A phenylalanine projecting from a helix marked the binding site on the target, a PD-(D/E)XK nuclease superfamily protein. Beside it, a hydrophobic groove ran between that helix and several strands, ending at a tyrosine-bearing loop.

Target sequence: MAKLPEAVFHAFVLGLLANLRNVYEIRSNVEAGYGRADILMIPKTRTYSIGYIIEFKSVKREEDEDKASTAGLVQIKDNEYMAALLNAGVPGERIVKLTVTLKGKRVTVHKE

Starting 90-residue minibinder: METIDEFIEKIKEILKKFGLPVDDELIKEIKKVLKEYENDAEKIGEKFQKVFGKFLKKNKKLGSEEDIESYIEAILRSMIALVNYLNQNQ

Predicted complex (target, then binder):
Amino acid sequence: MAKLPEAVFHAFVLGLLANLRNVYEIRSNVEAGYGRADILMIPKTRTYSIGYIIEFKSVKREEDEDKASTAGLVQIKDNEYMAALLNAGVPGERIVKLTVTLKGKRVTVHKE
Amino acid sequence: METIDEFIEKIKEILKKFGLPVDDELIKEIKKVLKEYENDAEKIGEKFQKVFGKFLKKNKKLGSEEDIESYIEAILRSMIALVNYLNQNQ
Repeated sequence: MAKLPEAVFHAFVLGLLANLRNVYEIRSNVEAGYGRADILMIPKTRTYSIGYIIEFKSVKREEDEDKASTAGLVQIKDNEYMAALLNAGVPGERIVKLTVTLKGKRVTVHKE
Repeated sequence: METIDEFIEKIKEILKKFGLPVDDELIKEIKKVLKEYENDAEKIGEKFQKVFGKFLKKNKKLGSEEDIESYIEAILRSMIALVNYLNQNQ
């Protein structure tokens, strides 16, 4: 059974976020071949104060997704996103991270 | 939820929850994309981005900060239905 590329999920979610572009700066990144995509949402107005980091990860086997051999890369990207939100005036307590994990046909969403 | 109708109902639920109109033309465009590109998931994603963008950019009512988080979570959950539909047809 073929796996859907992360770019499809990324484009689908970006489409449904379109009404938020007036109040959020939306940055996206797709790393083809690594099985991940990211969306960063930075508030542009004072109406909304929470920043969002949305990560899409693909796990090719039933391996523990918390044991990622890519943990170092995740840490670097998280630090970059955190810095961007902090520089935009979003403090750490107002940052919400949502991780969508694709494992075969199974999709899970985790909030941090 | 593995059918076009089930996916469409999930989309309608999102729109209603956030005070957005459930526009018959939008629904027609979504069905058209799913039927025309059923074996091309990348093309479906590209077309959905345009279809939702066109419809949603003229609608600015977004609600409270809690509504934004709920909206994002509902979008992510609706992705499960899309995945199931596409896997059934790929």

Binder helix 4 lay along the groove, while helix 3 covered the helix carrying that phenylalanine, target Phe12. All structures and binding effects described here were predicted by computation, not measured. Each design was made from, and compared with, the best design so far.

The first design, Ala41Glu/Gln49Arg/Ser78Lys, replaced residues that rested on target Val8, rested on Gly15 and grazed Phe12, respectively. It ranked far lower than the start. No reliable complex emerged, so contacts could not explain the result, although long charged side chains may have fitted poorly in place of the small Ala41 and Ser78.

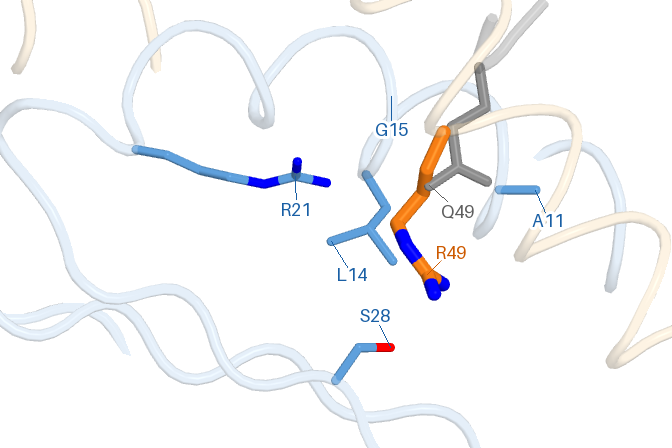
Gln49Arg near target Ala11, Leu14 and Gly15, with the old side chain in gray, the new one in orange and target residues in blue. The close-ups each come from a single predicted structure, whose polar contacts are dashed; only those that persist from model to model count as bonds in the text.

In Gln49Arg/Glu65Asp, the old glutamine lay against target Gly15, and the glutamate, in helix 4, hydrogen-bonded to Ser49 and Ile50 in the target loop. The predicted gain was large, and both substitutions were carried forward. Arg49 reached target Phe12 and Leu16, while Asp65 kept the loop packing and the bonds to target Ser49. Arginine's long aliphatic stem may have covered the hydrophobic helix better, but neither substitution was tested alone.

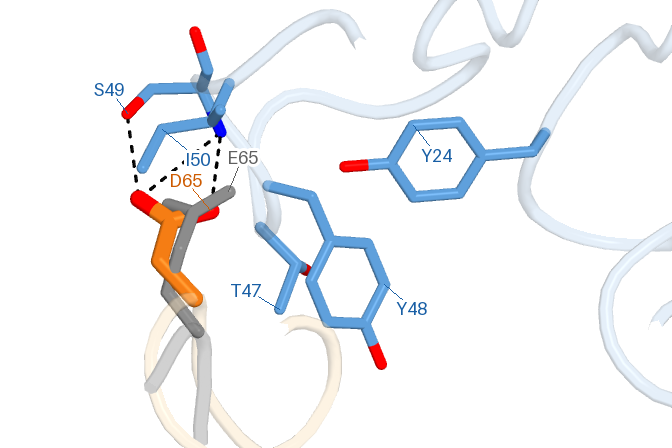
Glu65Asp beside target Tyr48, Ser49 and Ile50.

Glu73Gln/Ile75Glu altered helix 4, where Glu73 skimmed target Leu98 and Ile75 sat among target Val13, Leu16 and Leu17. The pair was predicted to be damaging. Glu75 retained only target Leu16, Gln73 remained peripheral, and Arg49 lost its packing. A carboxylate in a hydrophobic patch was the likelier cause.

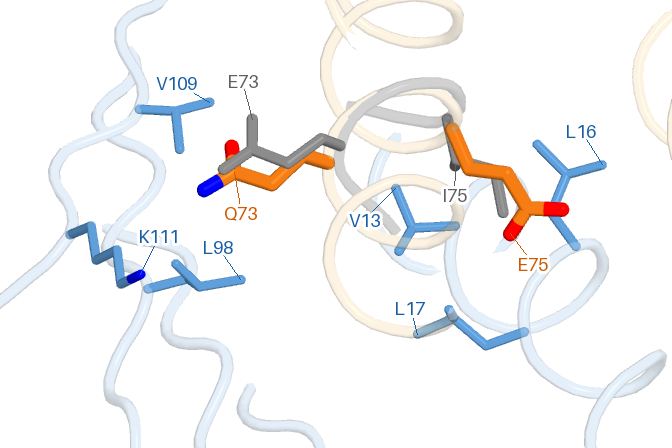
Ile75Glu and Glu73Gln with target Val13, Leu16, Leu17 and Leu98.

Asp65Leu/Ile68Met exchanged the aspartate bonded to target Ser49 and an isoleucine nestled among target Tyr24, Tyr48 and Tyr52. A large predicted loss followed. Leu65 touched only target Ile50, and Met68 traded target Tyr48 for Leu20. Leucine's side chain cannot hydrogen-bond, which probably left polar groups of the loop without a partner.

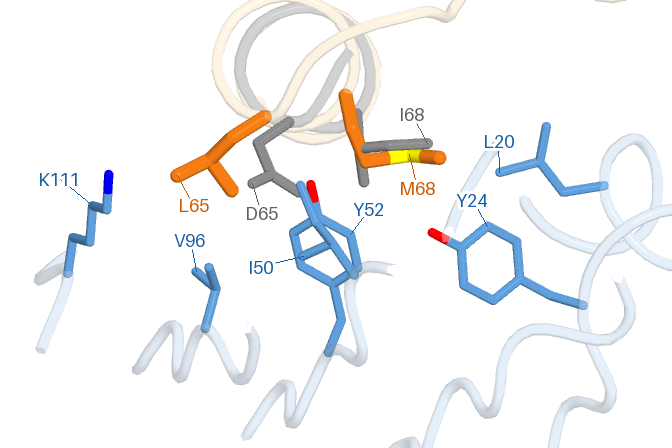
Asp65Leu and Ile68Met near target Leu20, Tyr24, Ile50 and Tyr52, with the old binder laid onto the new pose.

Phe52Trp/Asp65Gln changed the same aspartate along with a helix 3 phenylalanine that brushed target Leu16. The substitutions were predicted to be tolerated, leaving the rank about level, and were not kept. Trp52 stayed marginal, whereas Gln65 hydrogen-bonded to target Tyr24 and Tyr52 and to the backbone of Ser49 and Ile50. This suggested that hydrogen bonding mattered more than charge at binder position 65.

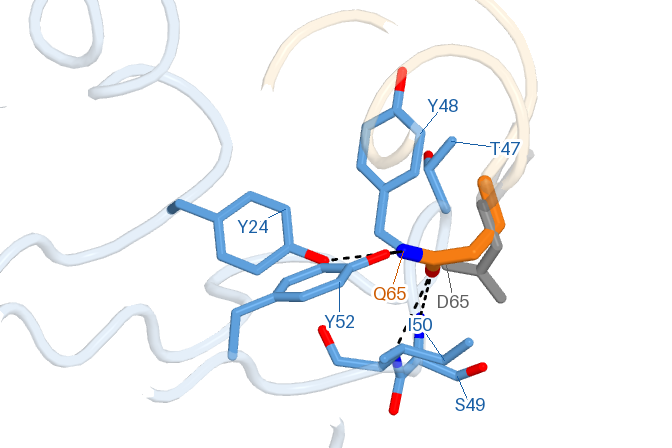
Asp65Gln with target Tyr24, Ser49, Ile50 and Tyr52.

Gly53Ser/Ile72Glu/Ile80Phe involved a glycine at the edge of target Leu16 and Asn19 and two isoleucines facing the strands, Ile72 on target Met41 and Tyr52 and Ile80 on target Val107 and Val109. The design ranked far lower. The binder could not be placed with confidence, so a buried charge at position 72 and crowding at position 80 remained only plausible explanations.

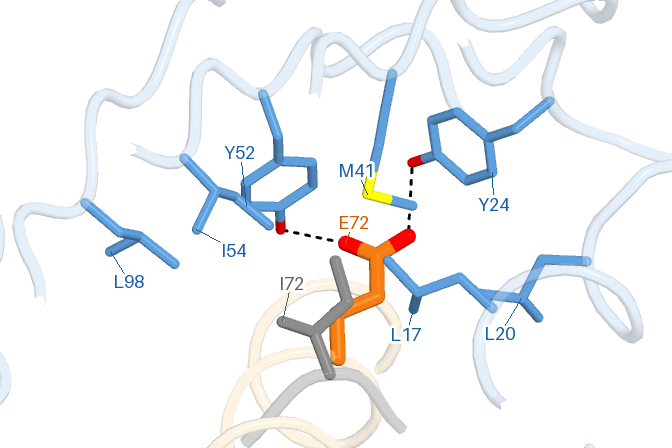
Ile72Glu among target Met41, Tyr52, Ile54 and Leu98.

Before Arg49Lys/Ser64Leu, the arginine covered target Phe12 and Leu16, and the serine, in a binder loop, lightly touched target Tyr48. This combination was predicted to be severely damaging. The binder shifted, placing Lys49 on target Ala11 and Leu64 on target Leu20, and Leu62 lost its backbone hydrogen bond to target Tyr48. Lysine may have been a poor stand-in for arginine, or the new leucine may have pulled the loop out of position.

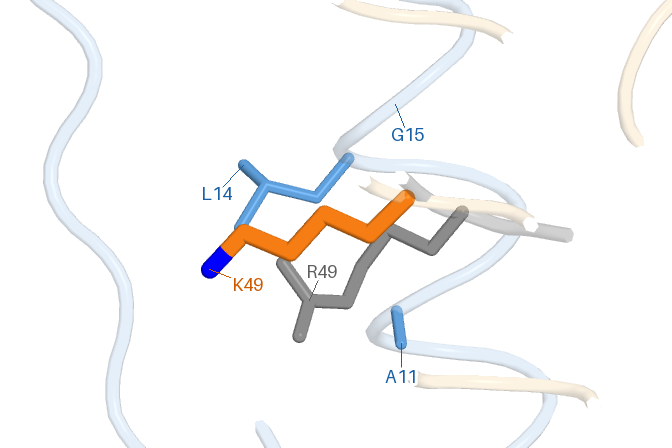
Arg49Lys near target Ala11, Leu14 and Gly15, with the old binder laid onto the new pose.

Asp65Ser/Glu69Tyr removed two helix 4 acids, the first bonded to target Ser49 and the second salt-bridged to target Lys111. The result was a large predicted loss. Ser65 scarcely reached the loop, and Tyr69 lay against target Tyr52, Leu98 and Lys111 with no charge to pair. Serine was probably too short for the loop bonds, and the missing salt bridge may have added to the cost.

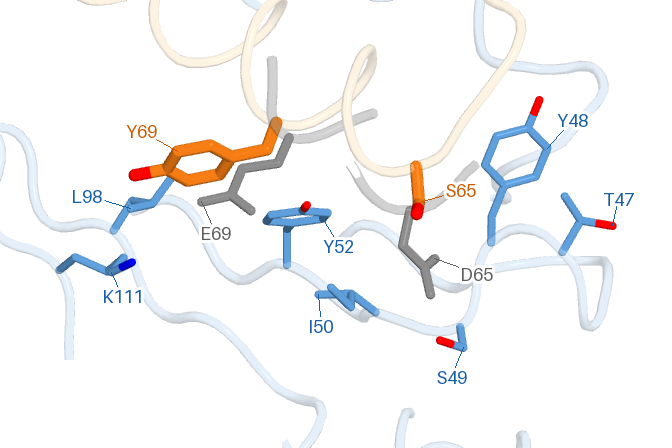
Asp65Ser and Glu69Tyr with target Tyr48, Tyr52, Leu98 and Lys111.

Phe52Leu/Asp65Phe again replaced the phenylalanine near target Leu16 and the aspartate on the target loop. It ranked far below the best design so far. No dependable pose was available to interpret, but the outcome was consistent with the loop needing a polar partner.

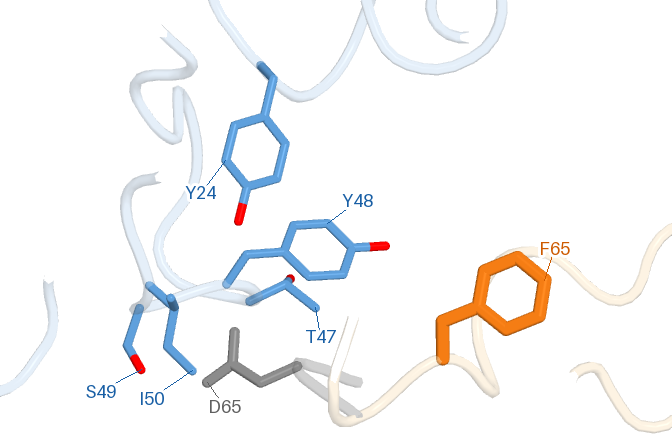
Asp65Phe, laid onto the earlier design's pose, beside target Tyr48, Ser49 and Ile50.

In Leu62Phe/Glu69Gln/Asn87Glu, the original residues leaned on target Leu20, paired with Lys111 and hydrogen-bonded to the Lys105 backbone, respectively. A loss was predicted. Phe62 added target Asn19, Gln69 met target Tyr52, and Glu87 touched target Met1 and Lys105. This packing apparently did not repay the loss of the salt bridge, the bond to target Lys105 and the hold of Arg49 on target Phe12 and Leu16.

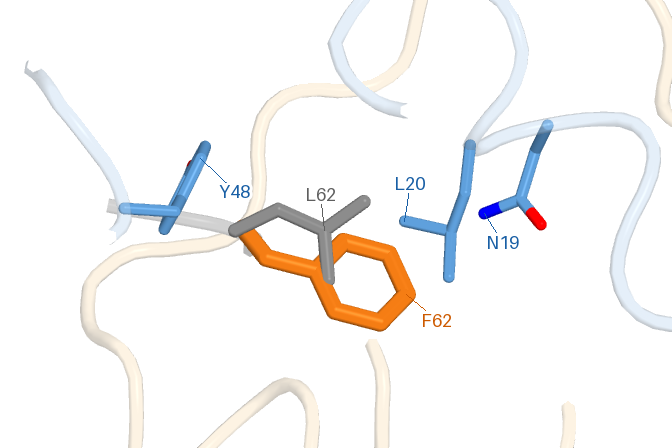
Leu62Phe with target Asn19, Leu20 and Tyr48.

Phe48Tyr/Ser64Thr/Glu73Asn changed a helix 3 residue resting on target Phe12 and two that only skirted target Tyr48 and Leu98. The rank was essentially unchanged, and the design was set aside. Binder positions 48 and 73 made no lasting contact, and Thr64 stayed at the fringe, implying that the original contacts contributed little in this design.

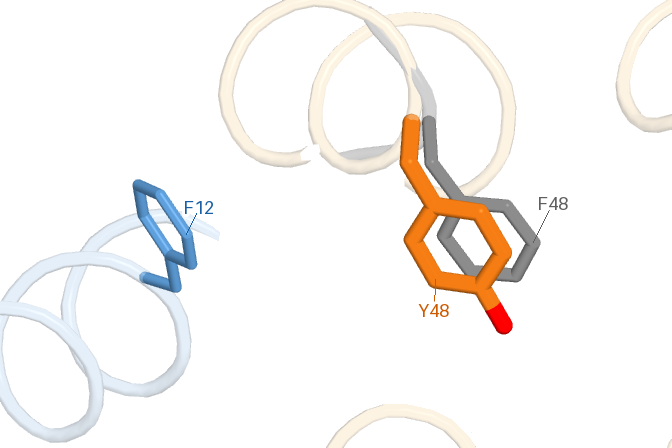
Binder Phe48Tyr beside target Phe12.

Glu69Ala/Asn87Phe replaced the salt-bridge partner of target Lys111 and the asparagine bonded to the target Lys105 backbone. This design ranked lower. Ala69 only grazed target Tyr52, Phe87 lay on target Lys105 without a hydrogen bond, and the pose moved, drawing Arg49 off target Phe12 and Leu16. The lost polar contacts may have helped to keep helix 4 in register.

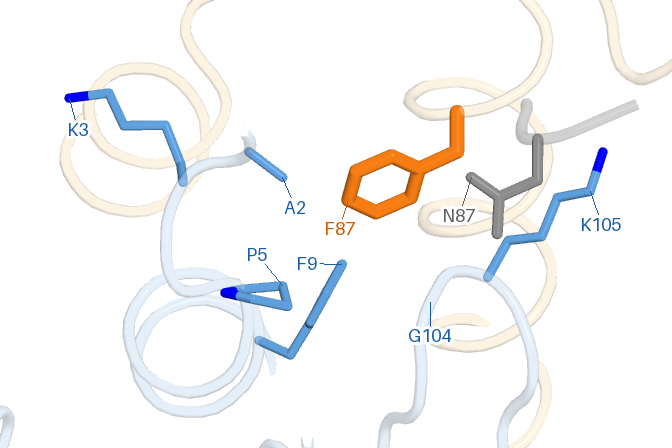
Asn87Phe near target Lys3, Phe9 and Lys105.

Ile72Val/Ile80Ala/Asn84Glu shortened the isoleucine on target Met41 and Tyr52 and the one on target Val107 and Val109, and replaced an asparagine just within reach of target Lys105 and Val107. The set was predicted to be advantageous and became the best design so far. Val72 kept target Met41, and Ala80 kept target Val107. Glu84 formed a salt bridge with target Arg106 and a hydrogen bond to the Val107 backbone, while Glu73 paired with target Lys111. The new polar contacts plausibly drove the gain, although no substitution was isolated.

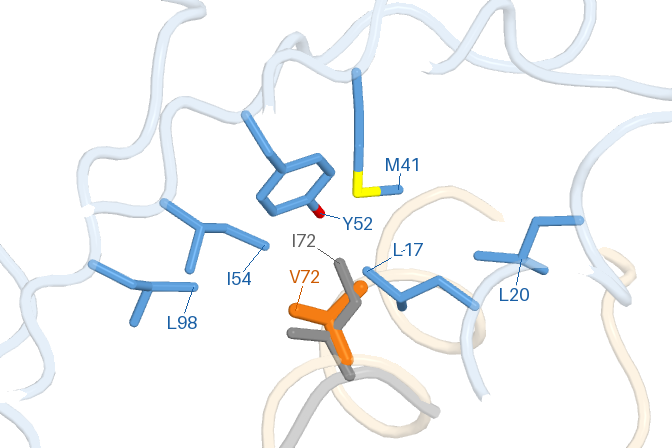
Ile72Val among target Met41, Tyr52, Ile54 and Leu98.

On this background, Phe52Tyr/Ile68Met altered the phenylalanine now settled on target Leu16 and the isoleucine in the target's tyrosine cluster. It brought a predicted loss. Both positions kept their partners and Met68 added target Leu20, but Leu62 left that residue and Tyr71 lost its hydrogen bond to target Asn19. The longer methionine may have displaced its neighbours.

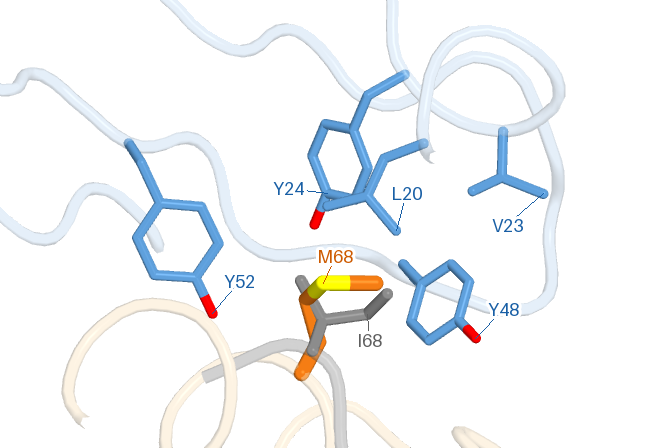
Ile68Met with target Leu20, Tyr24, Tyr48 and Tyr52.

Phe52Met/Gly53Asp/Asn87Leu changed the same phenylalanine, the glycine bordering target Leu16 and Asn19, and the asparagine against target Lys3 and Lys105. These substitutions were predicted to be highly damaging. Met52 moved to target Gly15, Asp53 brushed target Ala18 and Arg21, and Leu87 met target Leu102. Ala41 and Arg49 lost their packing, suggesting that helix 3 had been unseated.

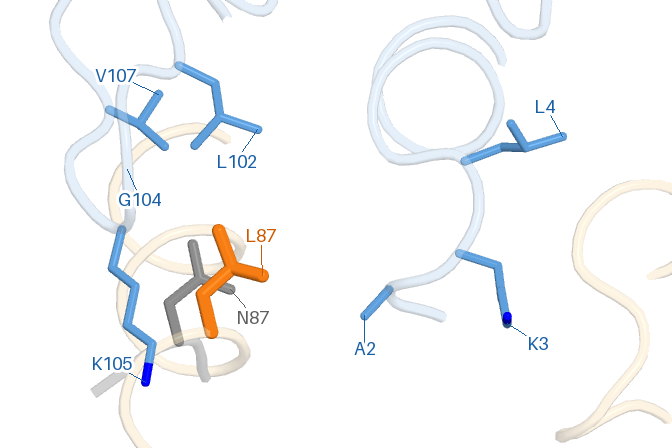
Asn87Leu near target Lys3, Leu102 and Lys105.

Phe52Leu/Ile68Asp revisited the residues lying on target Leu16 and on the tyrosine cluster. The design ranked far lower. Leu52 still covered target Leu16, but Asp68 found no stable partner, Leu62 lost its bond to target Tyr48, and Asp65 slipped off target Ile50. A short charged side chain was probably ill suited to the aromatic pocket.

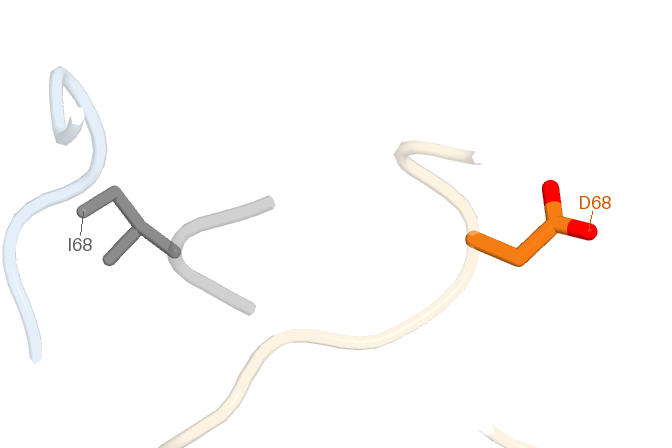
Ile68Asp, with the old binder laid onto the new pose and no target residue close enough to be drawn.

The best design overall was Gln49Arg/Glu65Asp/Ile72Val/Ile80Ala/Asn84Glu, which ranked far higher than the start and had a confidently predicted interface.

Final sequence: METIDEFIEKIKEILKKFGLPVDDELIKEIKKVLKEYENDAEKIGEKFRKVFGKFLKKNKKLGSDEDIESYVEAILRSMAALVEYLNQNQ

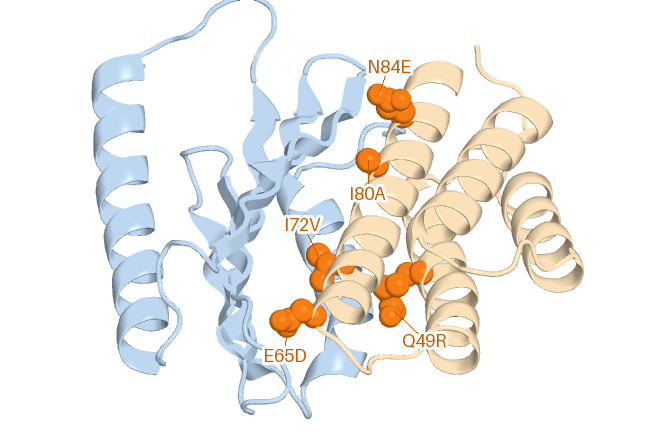
The whole final complex, with the target in pale blue, the binder in pale orange and side chains that differ from the start as orange spheres.

Taken together, the predictions favored a hydrophobic face on helix 4, secured by polar contacts at its ends and edge. Binder Ile75, Leu76, Met79 and Val83 filled the groove, although only position 75 among them was varied. Isoleucine at position 68 suited the target's tyrosine cluster, and smaller nonpolar residues were accommodated at positions 72 and 80. On helix 3, the higher-ranked designs laid Arg49 across target Phe12 and Leu16.

Around this core, the predictions favored a hydrogen-bond acceptor at binder position 65 long enough to reach the target loop, such as aspartate or glutamine. They also favored glutamates at positions 69 and 84, facing target Lys111 and Arg106, and keeping Asn87. Features to avoid, judging from the lower-ranked designs, were acids at positions 68, 72 and 75, methionine at 68, nonpolar or very short side chains at 65, and replacements for Gly53. Because every design combined substitutions, these preferences for single positions remained inferences.